# Side-chain swaps in an antibody against acyl carrier protein

The target, acyl carrier protein from Spirochaetales: MSNNEVFEKVKAIIADKLAVDEDSITRDSSFVNDLKADSMDILDLVSGFEEEFDITIPDDKGRAFETVGEAVDYLATLI

The starting antibody Fv: VH: EVQLQQSGPELVQPGASVKISCKTSGYTFTKIALHWVKQSHGKSLEWIGGINSNSGFTSYKQSFKDKATLTVDKSSSTAYMELNSLTSEDSAVYYCATKGFDYWGQGTLVTVSA VL: DILLTQSPAILSVSPGERVSFSCRASQSVSRSLHWFQQRINGSPRLLIEYATTLQSGIPSRFSGSGSGTDFTLTINSVESEDIADYYCQQSSELPLTFGSGTKLEIK

Antibody residues carry H: or L: for the heavy or light chain and are numbered sequentially along each chain. Target residues have no prefix.

The site is largely helical, with hydrophobic M40 and L43 set among S39 and the acidic D38, D41 and D44. Initially, H:F57 rests against L43 and D44, while H:H35, H:S59 and L:L94 meet M40. H:H35 also hydrogen-bonds to D38, H:K99 forms a salt bridge with D41, and the CDR-L3 backbone hydrogen-bonds to S39.

All structures and binding effects here are computed estimates, still to be confirmed by experiment. Each trial is compared with the baseline, the best design up to that point.

## H:I51S

Q: What happens when serine replaces this CDR-H2 isoleucine?

A: Predicted binding is essentially unchanged, and the baseline stays. Either residue only grazes M40, which may explain why losing hydrophobic bulk matters little. H:N52 gains a hydrogen bond to the K17 backbone without evident benefit.

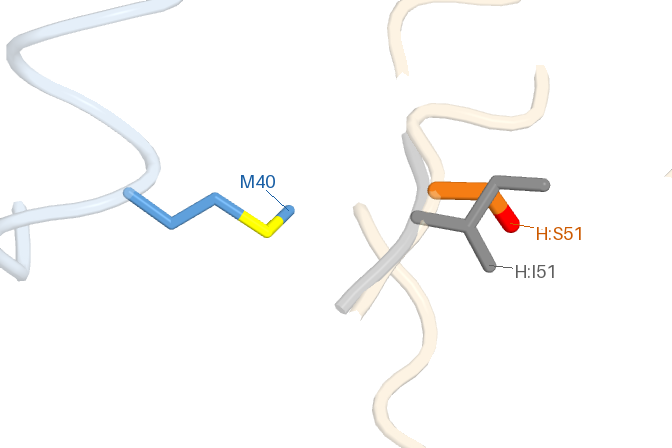
H:I51S beside M40, with the old side chain in gray, the new one in orange and the target in blue. Here and below, any dashes link polar atoms that lie close in one sampled model; some don't hold up in repeat predictions, and the text doesn't count them.

## H:S59E + L:L94Y

Q: How does the design fare with glutamate in CDR-H2 and tyrosine in CDR-L3?

A: The modelled interface deteriorates sharply, so both swaps are dropped. H:S59 and L:L94 both lie against M40 in the baseline, but the variant cannot be placed reliably on the target. Added charge or bulk around the methionine could be responsible, though neither swap is tested alone.

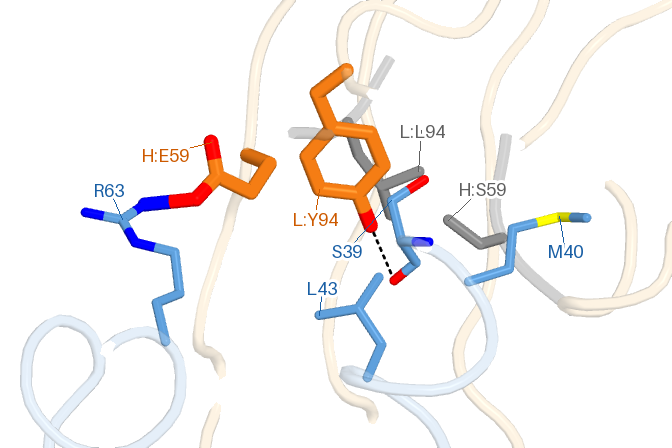
H:S59E + L:L94Y with target residues S39, M40, L43 and R63.

## H:F57Y + L:S92N

Q: What comes of adding a hydroxyl to the CDR-H2 phenylalanine and putting asparagine in CDR-L3?

A: Predicted binding is far weaker, and the baseline stands. Beforehand, H:F57 covers L43 and D44, and L:S92 just brushes S39. The new complex is too uncertain for its contacts to be read, leaving open which swap does the damage.

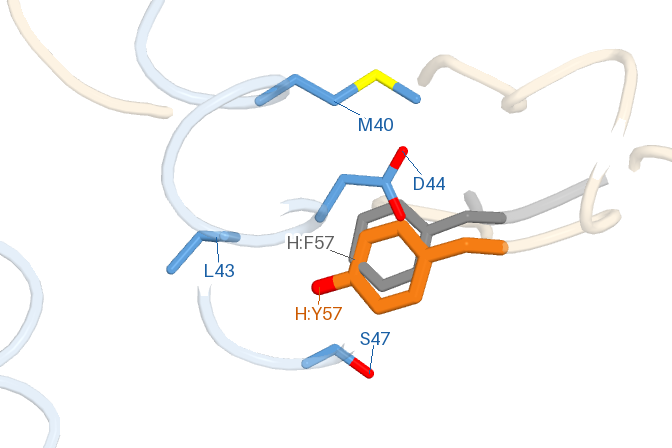
H:F57Y with target residues M40, L43, D44 and S47.

## L:S91D

Q: What does aspartate do in place of this CDR-L3 serine?

A: The modelled interface improves, and L:S91D enters the baseline. Aspartate keeps a hydrogen bond from its backbone to S39, but loses serine's backbone-to-backbone bond with that residue and its packing against D38. It also brings a negative charge near D38, which is normally unfavorable. Elsewhere, H:K99 gains a hydrogen bond to the K36 backbone. That may contribute, but the local contacts do not explain the gain.

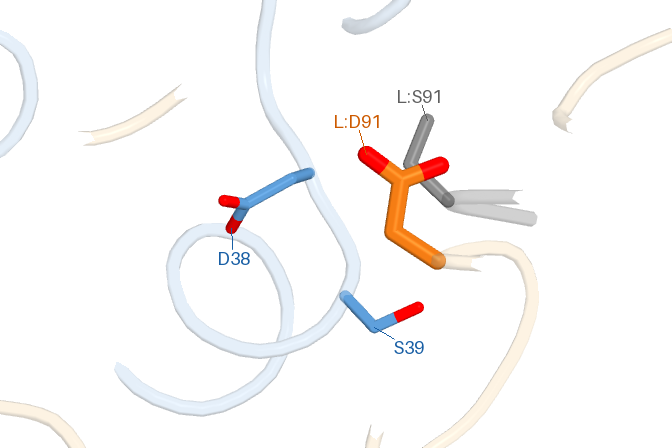
L:S91D with target residues D38 and S39.

## L:S30N

Q: How does the design respond to asparagine in CDR-L1?

A: Predicted binding holds level, and the swap is not kept. Neither serine nor asparagine makes a lasting contact with the target, so this exchange of polar residues probably has little to act on.

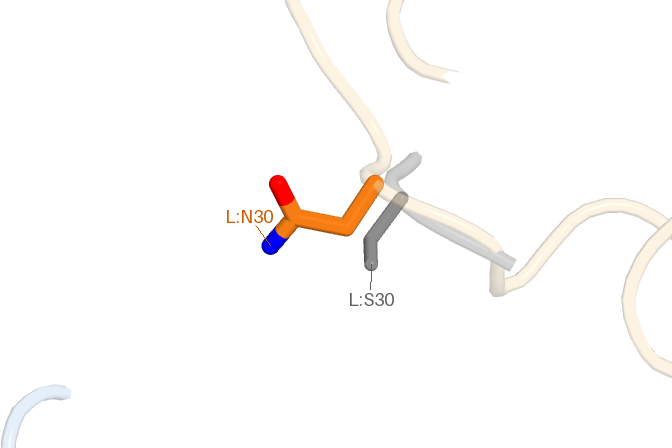
L:S30N, with no target residue near enough to draw.

## H:F57L

Q: What if leucine replaces the CDR-H2 phenylalanine?

A: Predicted binding is weaker, so phenylalanine stays. Its ring spans M40, L43 and D44 in this baseline, whereas leucine reaches only the last two. M40 gains a contact with H:A33 but loses one with L:L94. A broad, flat ring seems to cover this helical surface better than a branched chain.

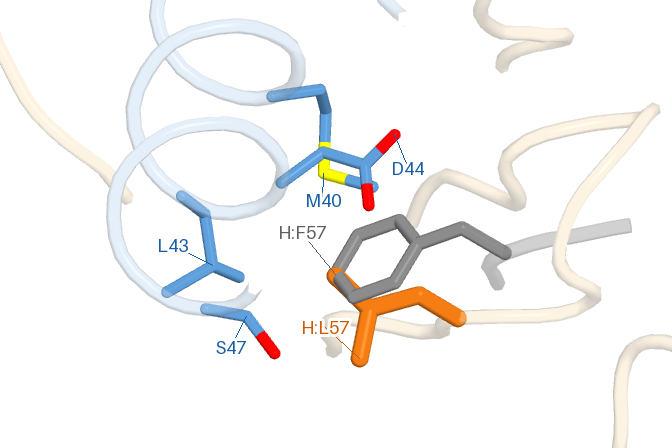
H:F57L with target residues M40, L43, D44 and S47.

## L:S92A

Q: What follows from removing this CDR-L3 serine's hydroxyl?

A: Predicted binding is stronger, and L:S92A joins the baseline. Both residues make only glancing contact with S39, so the contacts offer no explanation. Alanine might favor a loop shape that suits its neighbors.

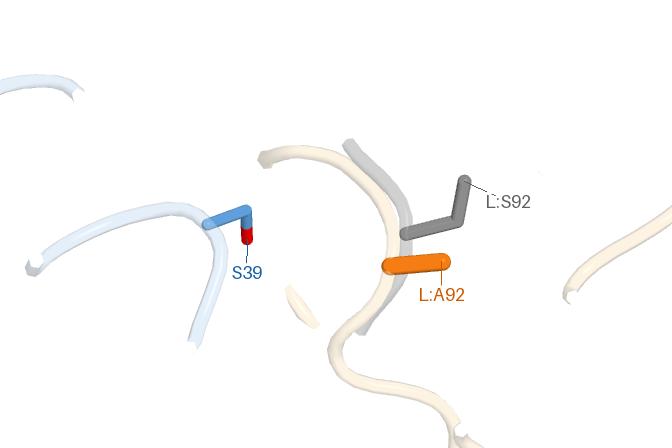
L:S92A beside target residue S39.

## L:A92L

Q: How does leucine compare with alanine at the same position?

A: The modelled interface deteriorates, and alanine is retained. For all its extra bulk, leucine still only skims S39. Since alanine outperforms both serine and leucine, the loop may prefer something both small and nonpolar here.

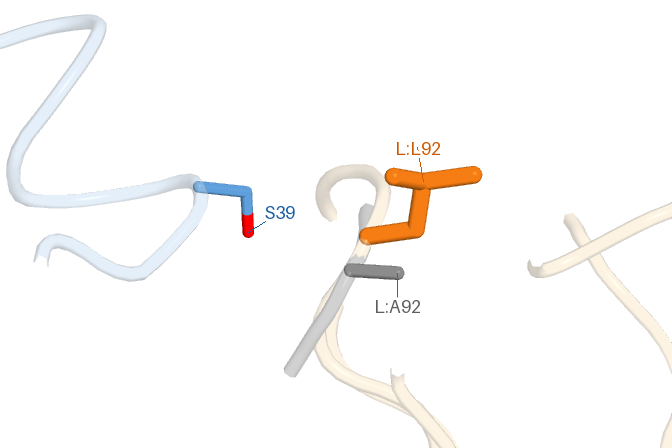
L:A92L beside target residue S39.

## H:I51V + H:F57I

Q: What is the effect of two smaller, branched side chains in CDR-H2?

A: Predicted binding becomes much weaker, and neither swap is kept. In the baseline, H:I51 hardly reaches M40, while H:F57 lies against L43 and D44. No dependable arrangement emerges for the variant. Losing the ring is a plausible cause, given H:F57L, but this trial cannot separate the swaps.

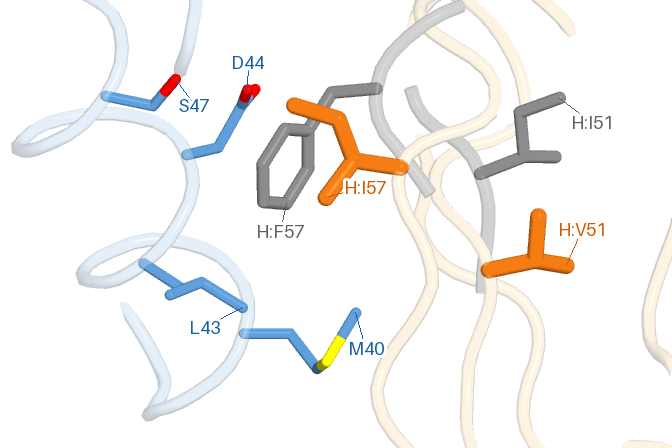
H:I51V + H:F57I with target residues M40, L43, D44 and S47.

## H:S59K + H:K99Q

Q: What happens when CDR-H2 gains a lysine and CDR-H3 trades one for glutamine?

A: The modelled interface deteriorates greatly, and the pair is discarded. H:Q99 hydrogen-bonds to D41, but lacks lysine's salt bridge and packing there, as well as its bond to the K36 backbone. H:K59 merely brushes M40 and L43, where serine sits snugly against M40. Losing a positive partner for D41 is probably costly, though either swap may contribute.

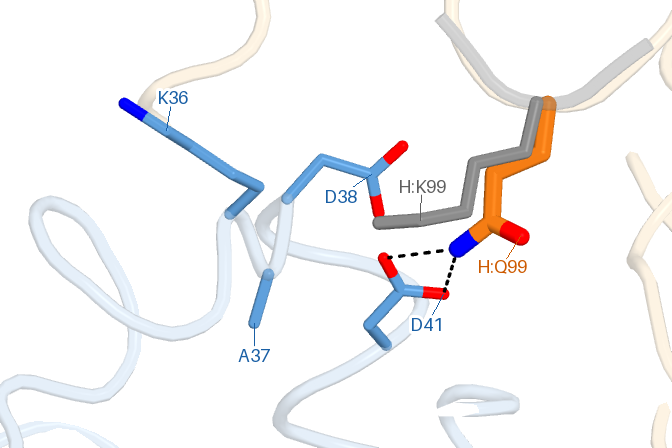
H:K99Q with target residues K36, A37, D38 and D41.

## L:L94T + L:L96M

Q: How do threonine and methionine fare in place of two CDR-L3 leucines?

A: Together they give stronger predicted binding, and both enter the baseline. L:T94 keeps the backbone hydrogen bond to S39 and the contacts with S39 and L43, but gives up M40. L:M96 settles against D38, whereas leucine only grazes S39. Elsewhere, H:K99 loses its packing against D41 but keeps the salt bridge. Methionine's flexible reach may help, although the credit belongs to the pair.

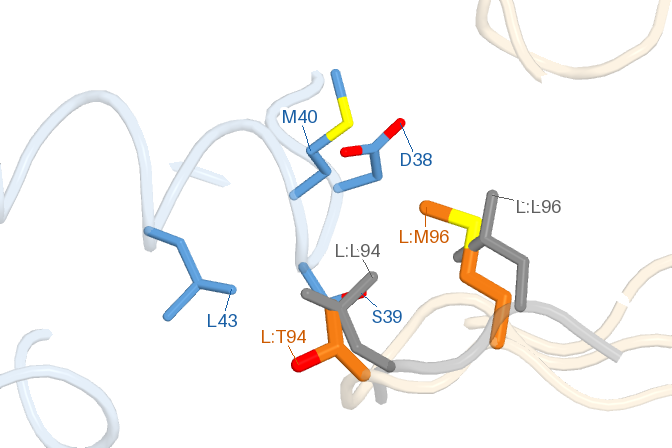
L:L94T + L:L96M with target residues D38, S39, M40 and L43.

## L:E93R

Q: What does reversing this CDR-L3 charge do?

A: The modelled interface is about as good as before, so glutamate remains. L:E93 forms a salt bridge with R63 in the starting design, but in this baseline it just skims S39. Arginine lies against R63, bringing two positive charges together, and the added contact and repulsion may roughly cancel.

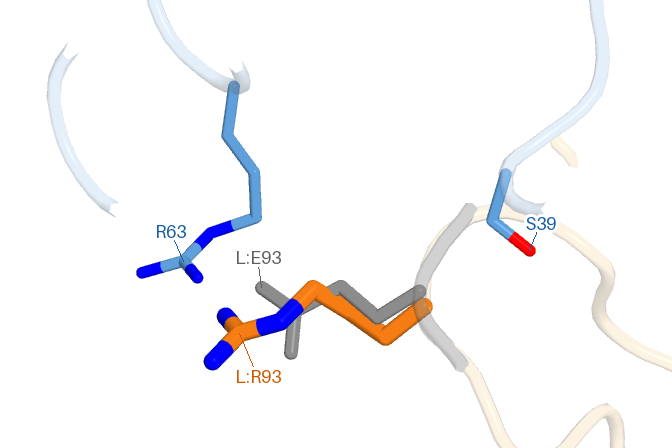
L:E93R with target residues S39 and R63.

## H:I51G + L:T94H

Q: What results from glycine in CDR-H2 and histidine in CDR-L3?

A: Predicted binding is far weaker, and the baseline is unchanged. H:G51, like isoleucine, scarcely meets M40. L:H94 keeps L43 but loses threonine's packing and backbone hydrogen bond with S39. L:D91 now bonds to S39 through its side chain instead of its backbone, and L:M96 leaves D38, which gains a hydrogen bond from H:H35. This suggests that CDR-L3 is displaced, though glycine could also loosen the heavy chain.

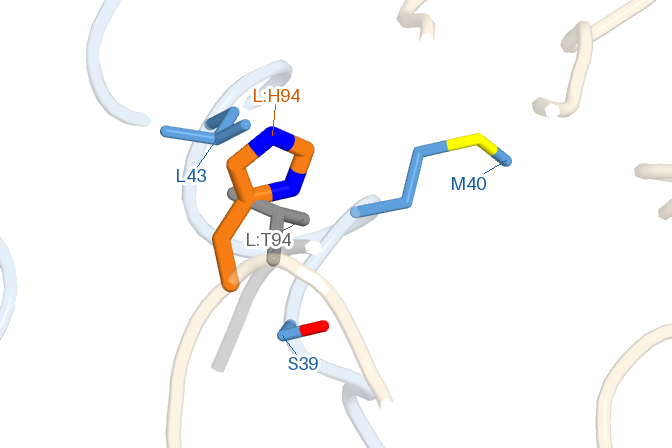
L:T94H with target residues S39, M40 and L43.

## L:M96P

Q: What if proline takes the place of the CDR-L3 methionine?

A: The modelled interface deteriorates, so methionine stays. Proline gives up the D38 contact and only brushes S39. The backbone-to-backbone bond between L:D91 and S39, present again in this baseline, disappears, as does a bond from H:N54 to D16. L:Y50 shifts from K36 to V32. New hydrogen bonds from H:H35 to D38 and from the L:D91 side chain to S39 apparently do not compensate. Proline's short, rigid ring may reshape the loop.

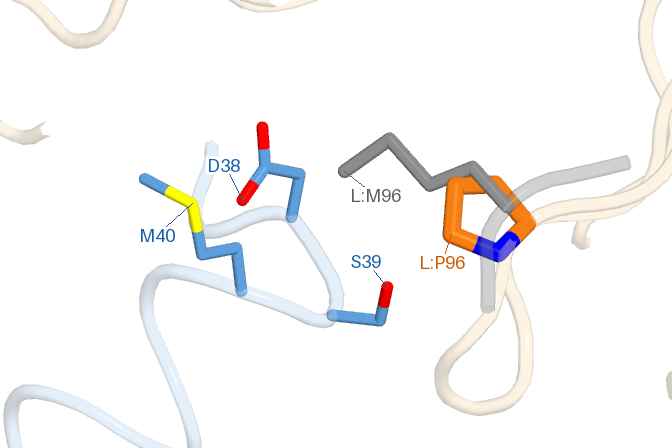
L:M96P with target residues D38, S39 and M40.

## L:S30N

Q: How does the CDR-L1 asparagine behave on the current baseline?

A: Again, predicted binding is about the same, and serine is kept. Neither residue engages the target steadily, even with the intervening swaps in CDR-L3.

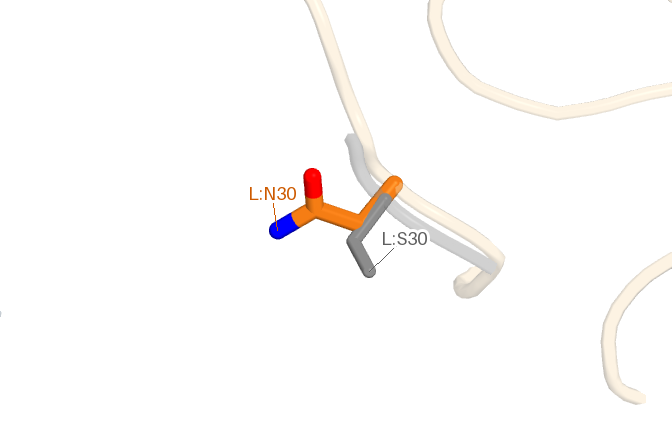
L:S30N, with no target residue within drawing range.

## The final design

The best design overall: VH: EVQLQQSGPELVQPGASVKISCKTSGYTFTKIALHWVKQSHGKSLEWIGGINSNSGFTSYKQSFKDKATLTVDKSSSTAYMELNSLTSEDSAVYYCATKGFDYWGQGTLVTVSA VL: DILLTQSPAILSVSPGERVSFSCRASQSVSRSLHWFQQRINGSPRLLIEYATTLQSGIPSRFSGSGSGTDFTLTINSVESEDIADYYCQQDAETPMTFGSGTKLEIK

It carries L:S91D + L:S92A + L:L94T + L:L96M, all in CDR-L3. Its predicted binding is far stronger than the starting design's, and its interface is modelled with confidence.

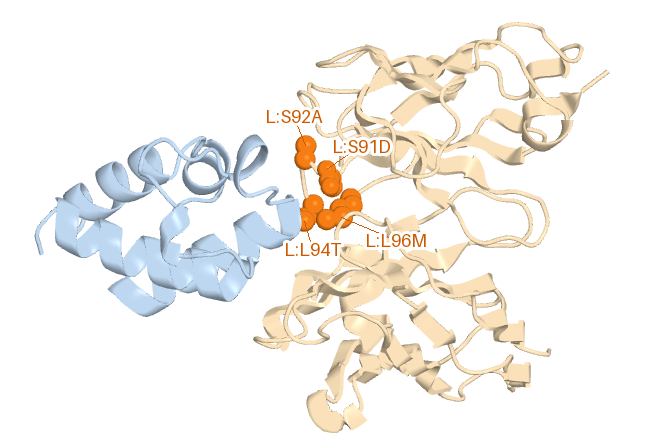
The final complex, with the target in pale blue, the antibody in pale orange and the changed side chains as orange spheres.

## What this target wants from a binder

On the heavy chain, the predictions favor phenylalanine at H:57, covering L43, D44 and S47. They also support lysine at H:99 for D41 and a small residue at H:59 against M40, though that evidence comes from paired swaps. H:H35 against M40 and hydrogen bonds from H:N52 and H:N54 add contacts whose importance is untested.

On the light chain, the predictions favor a CDR-L3 whose backbone hydrogen-bonds to S39. That goes with aspartate at L:91, despite nearby D38, and alanine at L:92, along with compact threonine at L:94 paired with flexible methionine at L:96.

The predictions disfavor leucine at H:57 or L:92 and proline at L:96. Less certainly, they argue against bulky rings at L:94, long charged side chains at H:59 and removing the charge at H:99.